The target is the polar-differentiation response regulator DivK.

Target sequence: MGIFAGDKTTVLVVEDEALLRLVAVGELEDAGIVTLEAENGSQALDILSCNRGIDIVFTDIDMPGGINGIELANIVREAYPHIRVIVVSGLSNIKNTALHETIPFYSKPYDMARIIQQMQALDRDAQPEAPLKSGI

Starting minibinder: MKPSEEELLAELEKQYQIIDEIRSRLLEKIRRYADDEGSELSDEELEEIKEDIRALDRWAERIGRRVNKYLEKLLQ

Predicted starting complex, target first:
């Protein structure tokens, strides 16, 4: 967390398909969100270890290699409890498993506007009673 | 790092094919509802399917626009 007030939300986008990563990044940046990108779970963990300002990890479940999105979400929850994780799945996958209860989950095709609203609501920005300067 | 034009176009075609297949399955469900007086779909379920089709169409349009925007910058 930065010492200075008013920082923009920073999201790490974890997606192995370049087109889908480009789309997600573009939509988030159009909404004023700062983005970092990773192509897989291992790269995501490297970026997390070097970047203290990440607020949200936005990850696909279906990533090749050693660490899938569910495993990444569990690692982030344990190692970086201040970082929230949002998980998305492929177009043909409707349901995920054990992470569904506490981690927001969306199947593709997802409505990025709804996900951005979820990102803002999970933070202090949209709390109805919270005086955490939503909208400043 | 950044994908080549060829990689993006191939991925775009793959995504459109997936979207078209899903869209066709959803349209077939609507067709069966319209044809079958004993349809298992409620009116609420029918509206959900229609919204899913609209979401697929918005998704396809969004992907295409983002790719086109990126490619236009590469060609300039």
């Amino acid at each position: 967390m930065g010492i200075f007030a008013g920082d923009k939300t920073t999201v790490l986008v974890v997606e192995d398909e370049a087109l889908l990563r480009l789309v997600a990044v573009g939509e988030l940046e159009d909404a004023g969100i700062v983005t970092l990108e990773a192509e897989n779970g291992s790269q995501a963990l490297d970026i997390l270890s070097c970047n203290r300002g990440i607020d949200i990890v936005f990850t696909d479940i279906d990533m090749p290699g050693g660490i899938n999105g569910i495993e990444l979400a569990n690692i982030v929850r344990e190692a970086y409890p201040h970082i929230r994780v949002i998980v998305v799945s492929g177009l043909s996958n409707i349901k995920n498993t054990a992470l569904h209860e506490t981690i927001p989950f969306y199947s593709k095709p997802y409505d990025m506007a709804r996900i951005i609203q979820q990102m803002q609501a999970l933070d202090r920005d949209a709390q109805p009673e919270a005086p955490l300067k939503s909208g400043i | 790092m950044k994908p080549s034009e060829e990689e993006l176009l191939a991925e775009l075609e793959k995504q459109y094919q997936i979207i078209d297949e899903i869209r066709s399955r959803l349209l077939e469900k609507i067709r069966r509802y319209a044809d079958d007086e004993g349809s298992e779909l409620s009116d609420e379920e029918l509206e959900e399917i229609k919204e899913d089709i609209r979401a697929l169409d918005r998704w396809a349009e969004r992907i295409g626009r983002r790719v086109n925007k990126y490619l236009e910058k590469l060609l300039q």

All structures and binding effects described here are predictions; none comes from a measurement.

The first mutant swaps binder glutamate 11 to aspartate in helix 1, and isoleucine 63 to glycine and tyrosine 70 to valine in helix 2. The predicted outcome for engagement of the target is a loss. Neither this mutant nor the starting design docks reliably, so contacts cannot explain it. The starting design remains the parent sequence, the one that receives the next swaps.

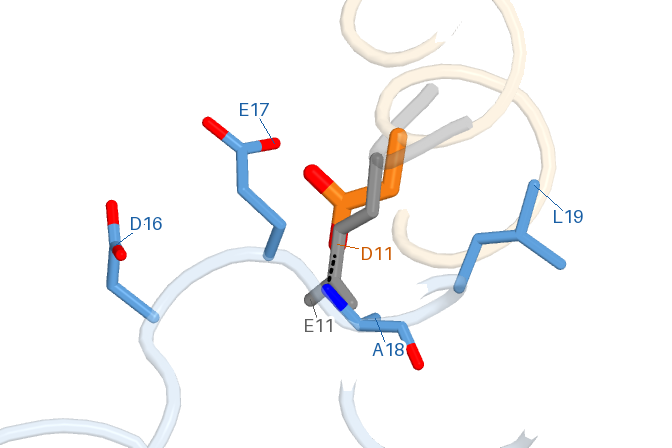
Glutamate 11 to aspartate near target Asp16, Glu17, Ala18 and Leu19, with the old binder overlaid on the new pose (old side chain gray, new orange, target blue). Throughout, dashed lines are the polar contacts of just the one model drawn; the discussion ignores those that don't recur across predictions.

Entry isoleucine 18 to valine in helix 1, with isoleucine 63 to threonine and tyrosine 70 to methionine in helix 2 — computed effect: unfavorable for binding. The binder's placement is still uncertain. Valine and threonine are modest helix formers, which may contribute. The swaps are dropped.

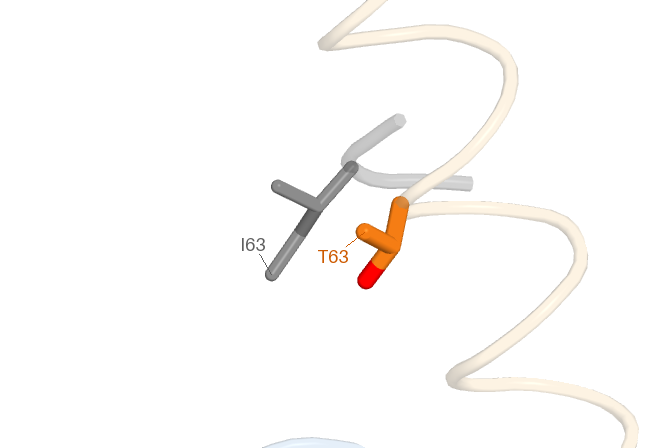
Isoleucine 63 to threonine, with the old binder overlaid on the new pose and no target residue near enough to draw.

With leucine 8 to phenylalanine and glutamate 11 to aspartate in helix 1, and isoleucine 63 to leucine in helix 2, predicted binding falls. There is no dependable pose in which to judge the added ring, the shorter acid or the altered branching. The parent sequence stays.

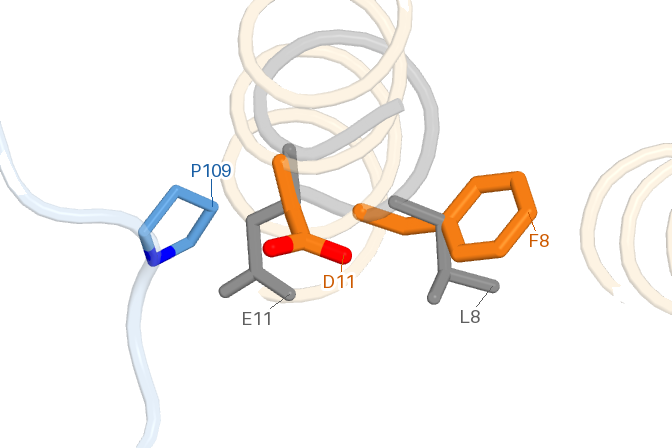
Glutamate 11 to aspartate and leucine 8 to phenylalanine, shown in overlay with target Pro109.

For glutamate 11 to leucine and glutamine 15 to tyrosine in helix 1, plus tyrosine 70 to isoleucine in helix 2, the modelled outcome is a loss of engagement. Helix 1 becomes more hydrophobic, yet the binder finds no settled place on DivK. None of the swaps is kept.

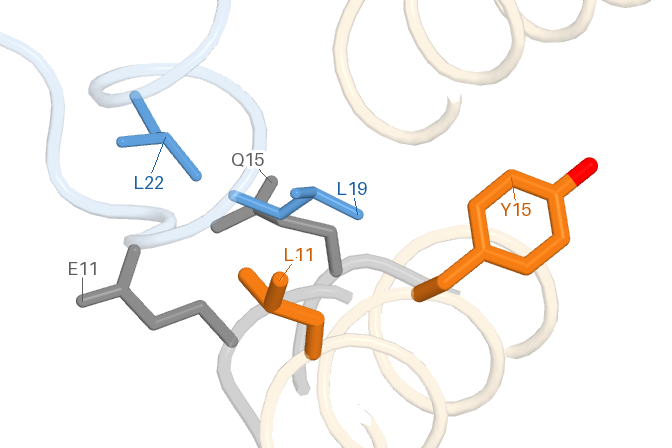
Glutamate 11 to leucine and glutamine 15 to tyrosine, shown in overlay with target Leu19 and Leu22.

Entry proline 3 to phenylalanine in the opening loop, with leucine 8 to proline and leucine 12 to serine in helix 1 — predicted effect: unfavorable for binding. Docking remains unresolved. Proline cannot donate a backbone hydrogen bond, so it may disturb the helix at position 8. The parent sequence is unchanged.

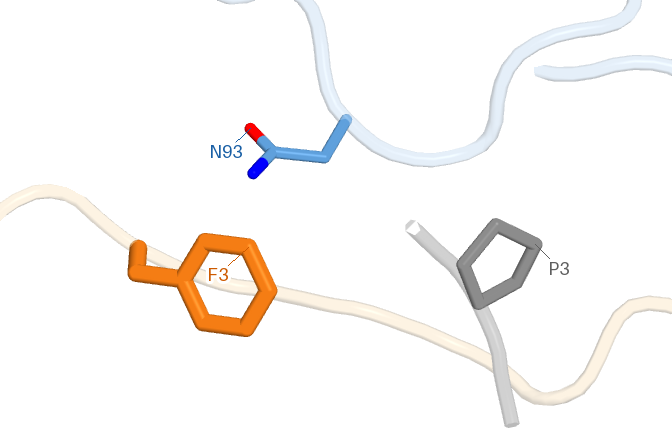
Proline 3 to phenylalanine, shown in overlay with target Asn93.

With valine 67 to isoleucine and tyrosine 70 to arginine in place toward the end of helix 2, computed binding falls. The extra bulk and positive charge bring no trustworthy contacts to interpret, and the mutant is set aside.

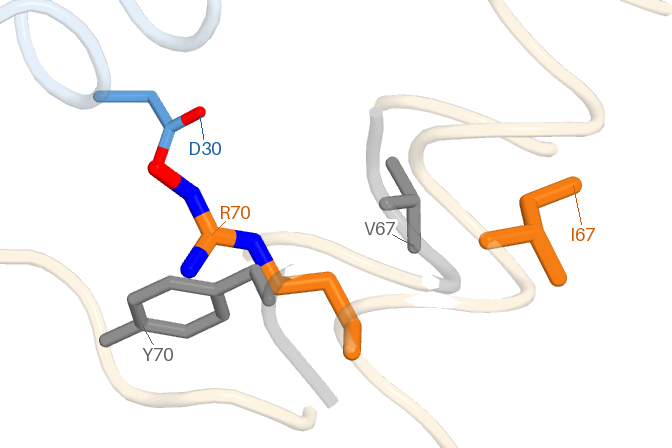
Tyrosine 70 to arginine and valine 67 to isoleucine, shown in overlay with target Asp30.

The expected outcome of proline 3 to aspartate in the opening loop and tryptophan 59 to methionine in helix 2 is weaker engagement. A broad aromatic ring gives way to a flexible chain, but with both designs poorly placed the cause stays open. Pro3 and Trp59 are retained.

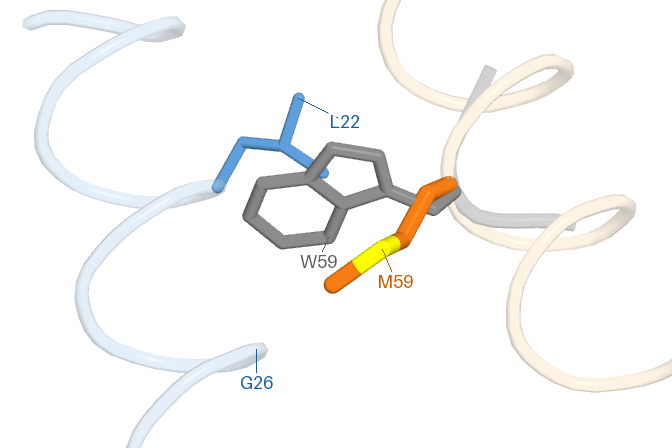
Tryptophan 59 to methionine, shown in overlay with target Leu22 and Gly26.

Entry leucine 8 to glutamine, leucine 12 to arginine and isoleucine 18 to methionine, all in helix 1 — modelled effect: unfavorable for binding. Replacing the leucines with polar side chains may remove useful hydrophobic surface, though no reliable complex is available to check this. The swaps are discarded.

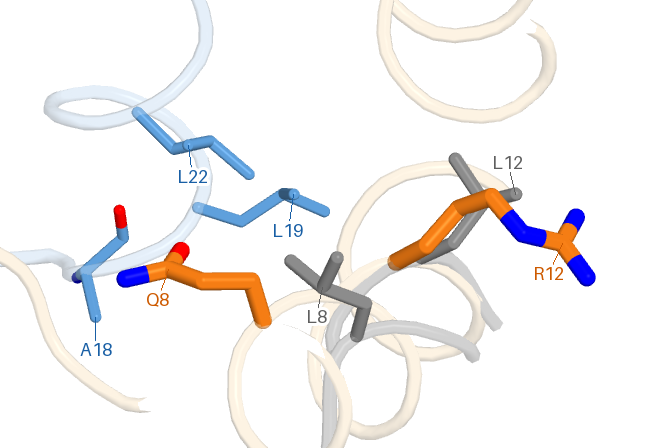
Leucine 8 to glutamine and leucine 12 to arginine, shown in overlay with target Ala18, Leu19 and Leu22.

With lysine 14 to arginine and isoleucine 18 to leucine in place in helix 1, predicted binding rises. The binder, previously without a clear placement, now takes a defined pose. Its Leu18 rests against Leu91 in a target loop, while Arg14 makes no persistent contact with DivK. Leucine branches farther from the backbone than isoleucine or valine and is less flexible than methionine, which may suit this hydrophobic spot. The swaps arrive together, however, so neither can take the credit alone. This mutant becomes the parent sequence.

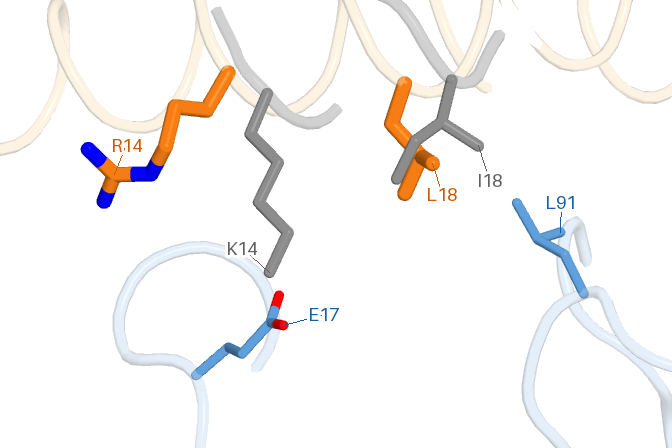
Isoleucine 18 to leucine and lysine 14 to arginine, with target Glu17 and Leu91.

The computed outcome of leucine 8 to isoleucine and leucine 26 to asparagine in helix 1, with glutamate 48 to aspartate in helix 2, is improved engagement. Binder position 8 lies against target Leu19 before and after, and positions 26 and 48 have no lasting target contact in either form. Nearby, binder Glu11 now meets target Ala18 and hydrogen bonds to its backbone, while binder Ile63 loses its packing against target Val23. A small reseating of helix 1 may account for the gain, but the swap responsible is not isolated. All three are carried forward.

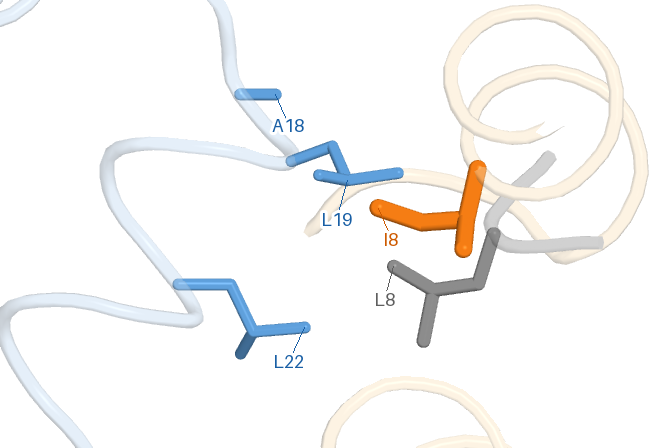
Leucine 8 to isoleucine, with target Ala18, Leu19 and Leu22.

Entry glutamate 11 to asparagine in helix 1, with valine 67 to alanine and lysine 69 to arginine in helix 2 — predicted effect: favorable for binding. Binder Glu11 hydrogen bonds to the backbone of target Ala18 and Leu19, but holds its negative charge close to target Glu17. Asn11 keeps those bonds and the packing against Leu19 without the charge, so relief of repulsion is a plausible contribution.

Binder Ala67 only grazes target Leu19, where valine fits more closely. Lys69 brushes target Asp30, whereas Arg69 has no consistent partner in this model. Elsewhere, binder Glu7 gains contact with target Ala18, and Ile8 with Ala18 and Leu22, while binder Ile63 leaves target Leu19 and Arg66 leaves Leu22. The gain belongs to the set of swaps, which enters the parent sequence.

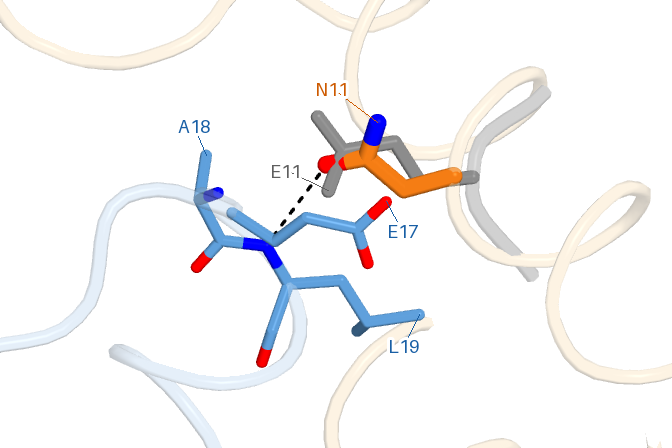
Glutamate 11 to asparagine, with target Glu17, Ala18 and Leu19.

With isoleucine 63 to leucine and arginine 66 to tyrosine in place in helix 2, modelled binding rises. Binder position 63 sits against target Val23 on both sides of this comparison. Arg66 lies across target Val23, Gly26 and Glu27, with a hydrogen bond to the Gly26 backbone and a salt bridge to Asp30. Tyr66 covers the same stretch and exchanges those polar links for a hydrogen bond to Asp30. Binder Trp59 loses its contact with Val23.

Glycine leaves a shallow patch on the target helix, and a flat ring tipped with a hydroxyl may cover it well while still reaching the acid. Leu63 also appears in an earlier, discarded mutant, so its own value is uncertain. Both swaps are kept.

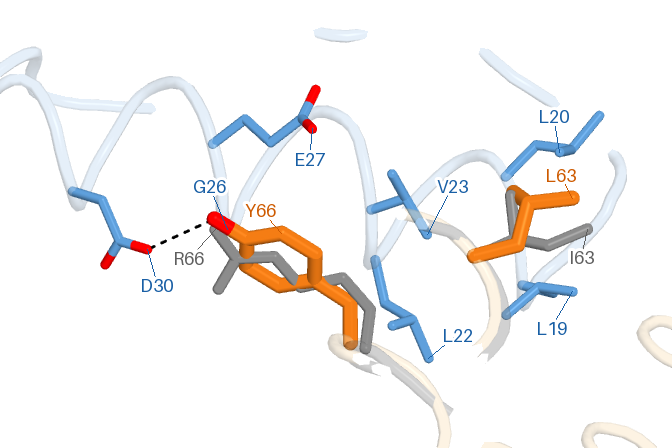
Arginine 66 to tyrosine and isoleucine 63 to leucine, with target residues including Val23, Gly26, Glu27 and Asp30.

The predicted outcome of leucine 56 to valine, tyrosine 66 to phenylalanine and alanine 67 to leucine, all in helix 2, is a large loss of engagement. The binder shifts on the target. Its Leu56 rests on target Pro109, but Val56 only skims target Ile94. Phe66 has no hydroxyl for Asp30 and lies instead against target Leu19, Leu22 and Val23. Leu67 does not keep even alanine's light touch on Leu19 and Leu22.

Binder Trp59 and Arg62 pick up target Val23, and Met1 picks up Glu39, but binder Glu7 and Ile8 come off Ala18, and Ile8 also leaves Leu19. The missing hydroxyl, the shorter residue at 56 and the added bulk at 67 could each encourage the shift. The parent sequence stands.

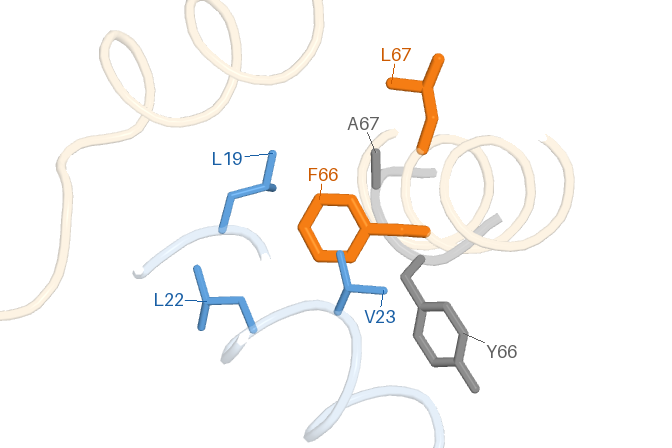
Tyrosine 66 to phenylalanine and alanine 67 to leucine, with the old binder overlaid on the new pose beside target Leu19, Leu22 and Val23.

Entry leucine 56 to threonine, arginine 62 to histidine and tyrosine 66 to tryptophan, along helix 2 — computed effect: strongly unfavorable for binding. In the parent sequence, Arg62 forms a salt bridge with target Glu27 and a hydrogen bond to the backbone of target Tyr110, flanked by Leu56 on Pro109 and Tyr66 at Asp30. The mutant no longer docks convincingly. Histidine probably lacks arginine's reach and charge, threonine offers less hydrophobic surface, and tryptophan may be too wide, but their shares cannot be separated. The swaps are dropped.

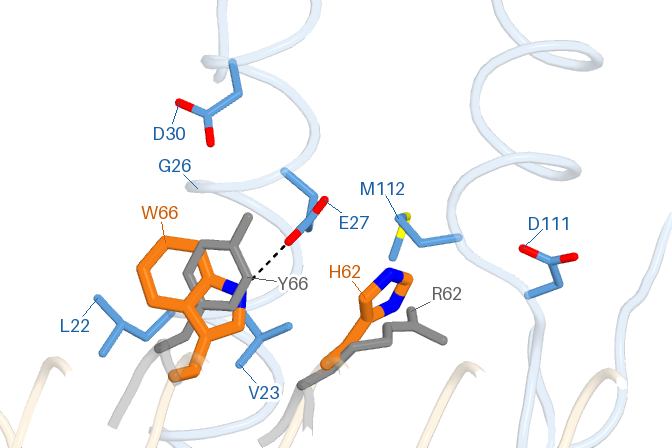
Tyrosine 66 to tryptophan and arginine 62 to histidine, with target residues including Val23, Gly26, Glu27, Asp30 and Asp111.

With methionine 1 to leucine in the opening loop and isoleucine 22 to lysine in helix 1, predicted binding stays about level. Binder Met1 scarcely reaches target Glu39, whereas Leu1 settles against Arg21, Glu37 and Glu39. Meanwhile, the packing of binder Ile22 against target Leu91 gives way to glancing contacts from Lys22 with Leu91 and Lys108. A gain at one site may offset a loss at the other, or neither may matter much. The parent sequence keeps Met1 and Ile22.

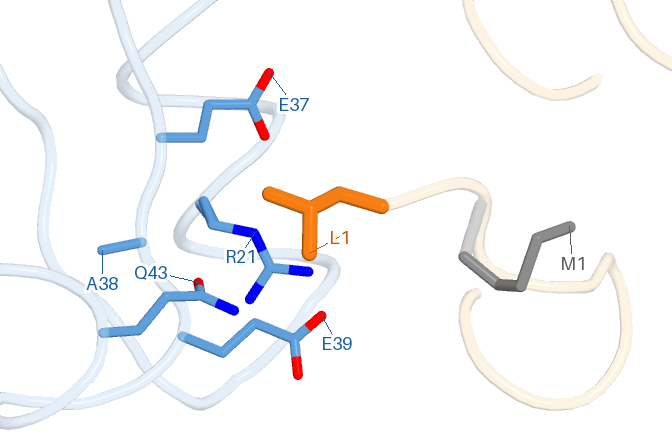
Methionine 1 to leucine, with target Arg21, Glu37, Ala38, Glu39 and Gln43.

The modelled outcome of glutamate 7 to threonine in helix 1 and arginine 62 to proline in helix 2 is a large loss of engagement. In the parent sequence, Glu7 leans on target Ala18 and Arg62 links target Glu27 with Tyr110; the mutant has no credible placement. Proline cannot supply arginine's bonds and is likely to kink the helix, although Thr7 may also contribute. Neither swap is carried forward.

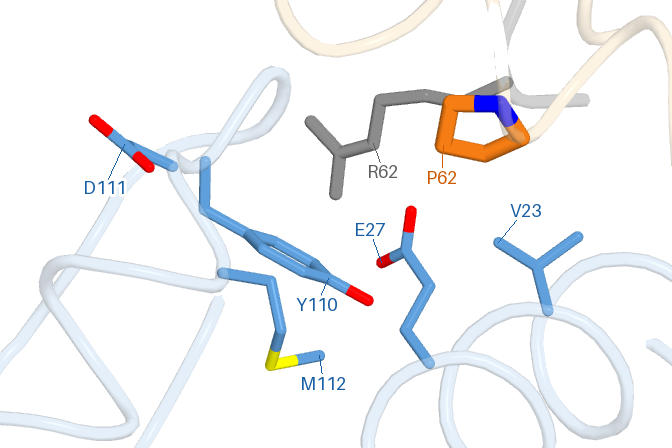
Arginine 62 to proline, with the mutant overlaid on the earlier pose beside target Val23, Glu27, Tyr110, Asp111 and Met112.

Entry isoleucine 8 to valine and leucine 12 to glutamine in helix 1, with leucine 56 to threonine in helix 2 — expected effect: unfavorable for binding. Binder Ile8 fits against target Ala18, Leu19 and Leu22, but the shorter Val8 only just reaches the leucines. Gln12 still meets target Leu19 and Thr56 still meets Pro109, now bringing polar groups to nonpolar partners. Binder Trp59 trades target Lys108 for Val23, and Leu63 trades Val23 for Leu19. Poorer hydrophobic burial is a reasonable reading of the combined result, and the swaps are discarded.

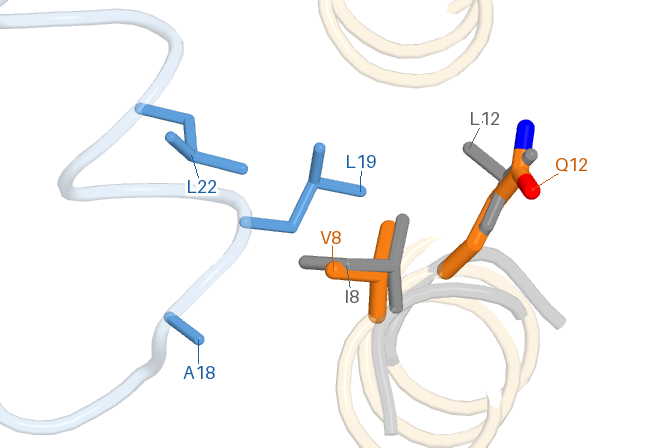
Isoleucine 8 to valine and leucine 12 to glutamine, with target Ala18, Leu19 and Leu22.

The best design overall is the last parent sequence, which differs from the start by Ile8, Asn11, Arg14, Leu18, Asn26, Asp48, Leu63, Tyr66, Ala67 and Arg69. It is predicted to bind far better than the start, with a confidently modelled interface.

Final sequence: MKPSEEEILANLERQYQLIDEIRSRNLEKIRRYADDEGSELSDEELEDIKEDIRALDRWAERLGRYANRYLEKLLQ

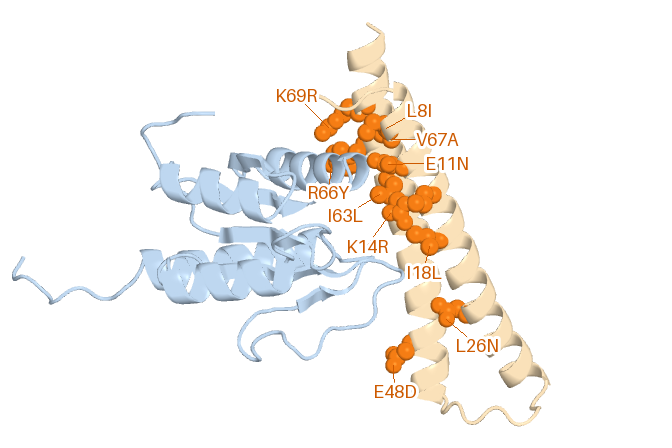
The whole final complex, with the target pale blue, the binder pale orange and side chains that differ from the start as orange spheres.

Along binder helix 1, the predictions favor substantial aliphatic side chains: Ile8 against target Ala18, Leu19 and Leu22, Leu12 against Leu19, and Leu18 and Ile22 against Leu91. Between these they favor neutral amides, with Asn11 bonding to the target backbone at Ala18 and Leu19, and Gln15 to target Glu17. Binder Pro3 and Glu7 add cover over Ala18.

Along helix 2, the favored design places Leu56 on target Pro109 and the broad ring of Trp59 among target Leu20, Leu91, Lys108, Pro109 and Tyr110. Binder Leu63 and Tyr70 cover target Val23 and Leu22, respectively. The target's acidic edge is met by long hydrogen bond donors: binder Arg62 reaches Glu27 and the Tyr110 backbone, Tyr66 lies over Gly26 and bonds to Asp30, and Arg69 forms a salt bridge with Asp30 in the final model.

The predictions lean against an acid at binder position 11, smaller or polar residues at 8, 12 and 56, proline within the helices, and replacing Arg62. They also disfavor the mutants carrying phenylalanine or tryptophan in place of Tyr66. Every mutant combines several swaps, so each of these preferences is an inference from grouped changes.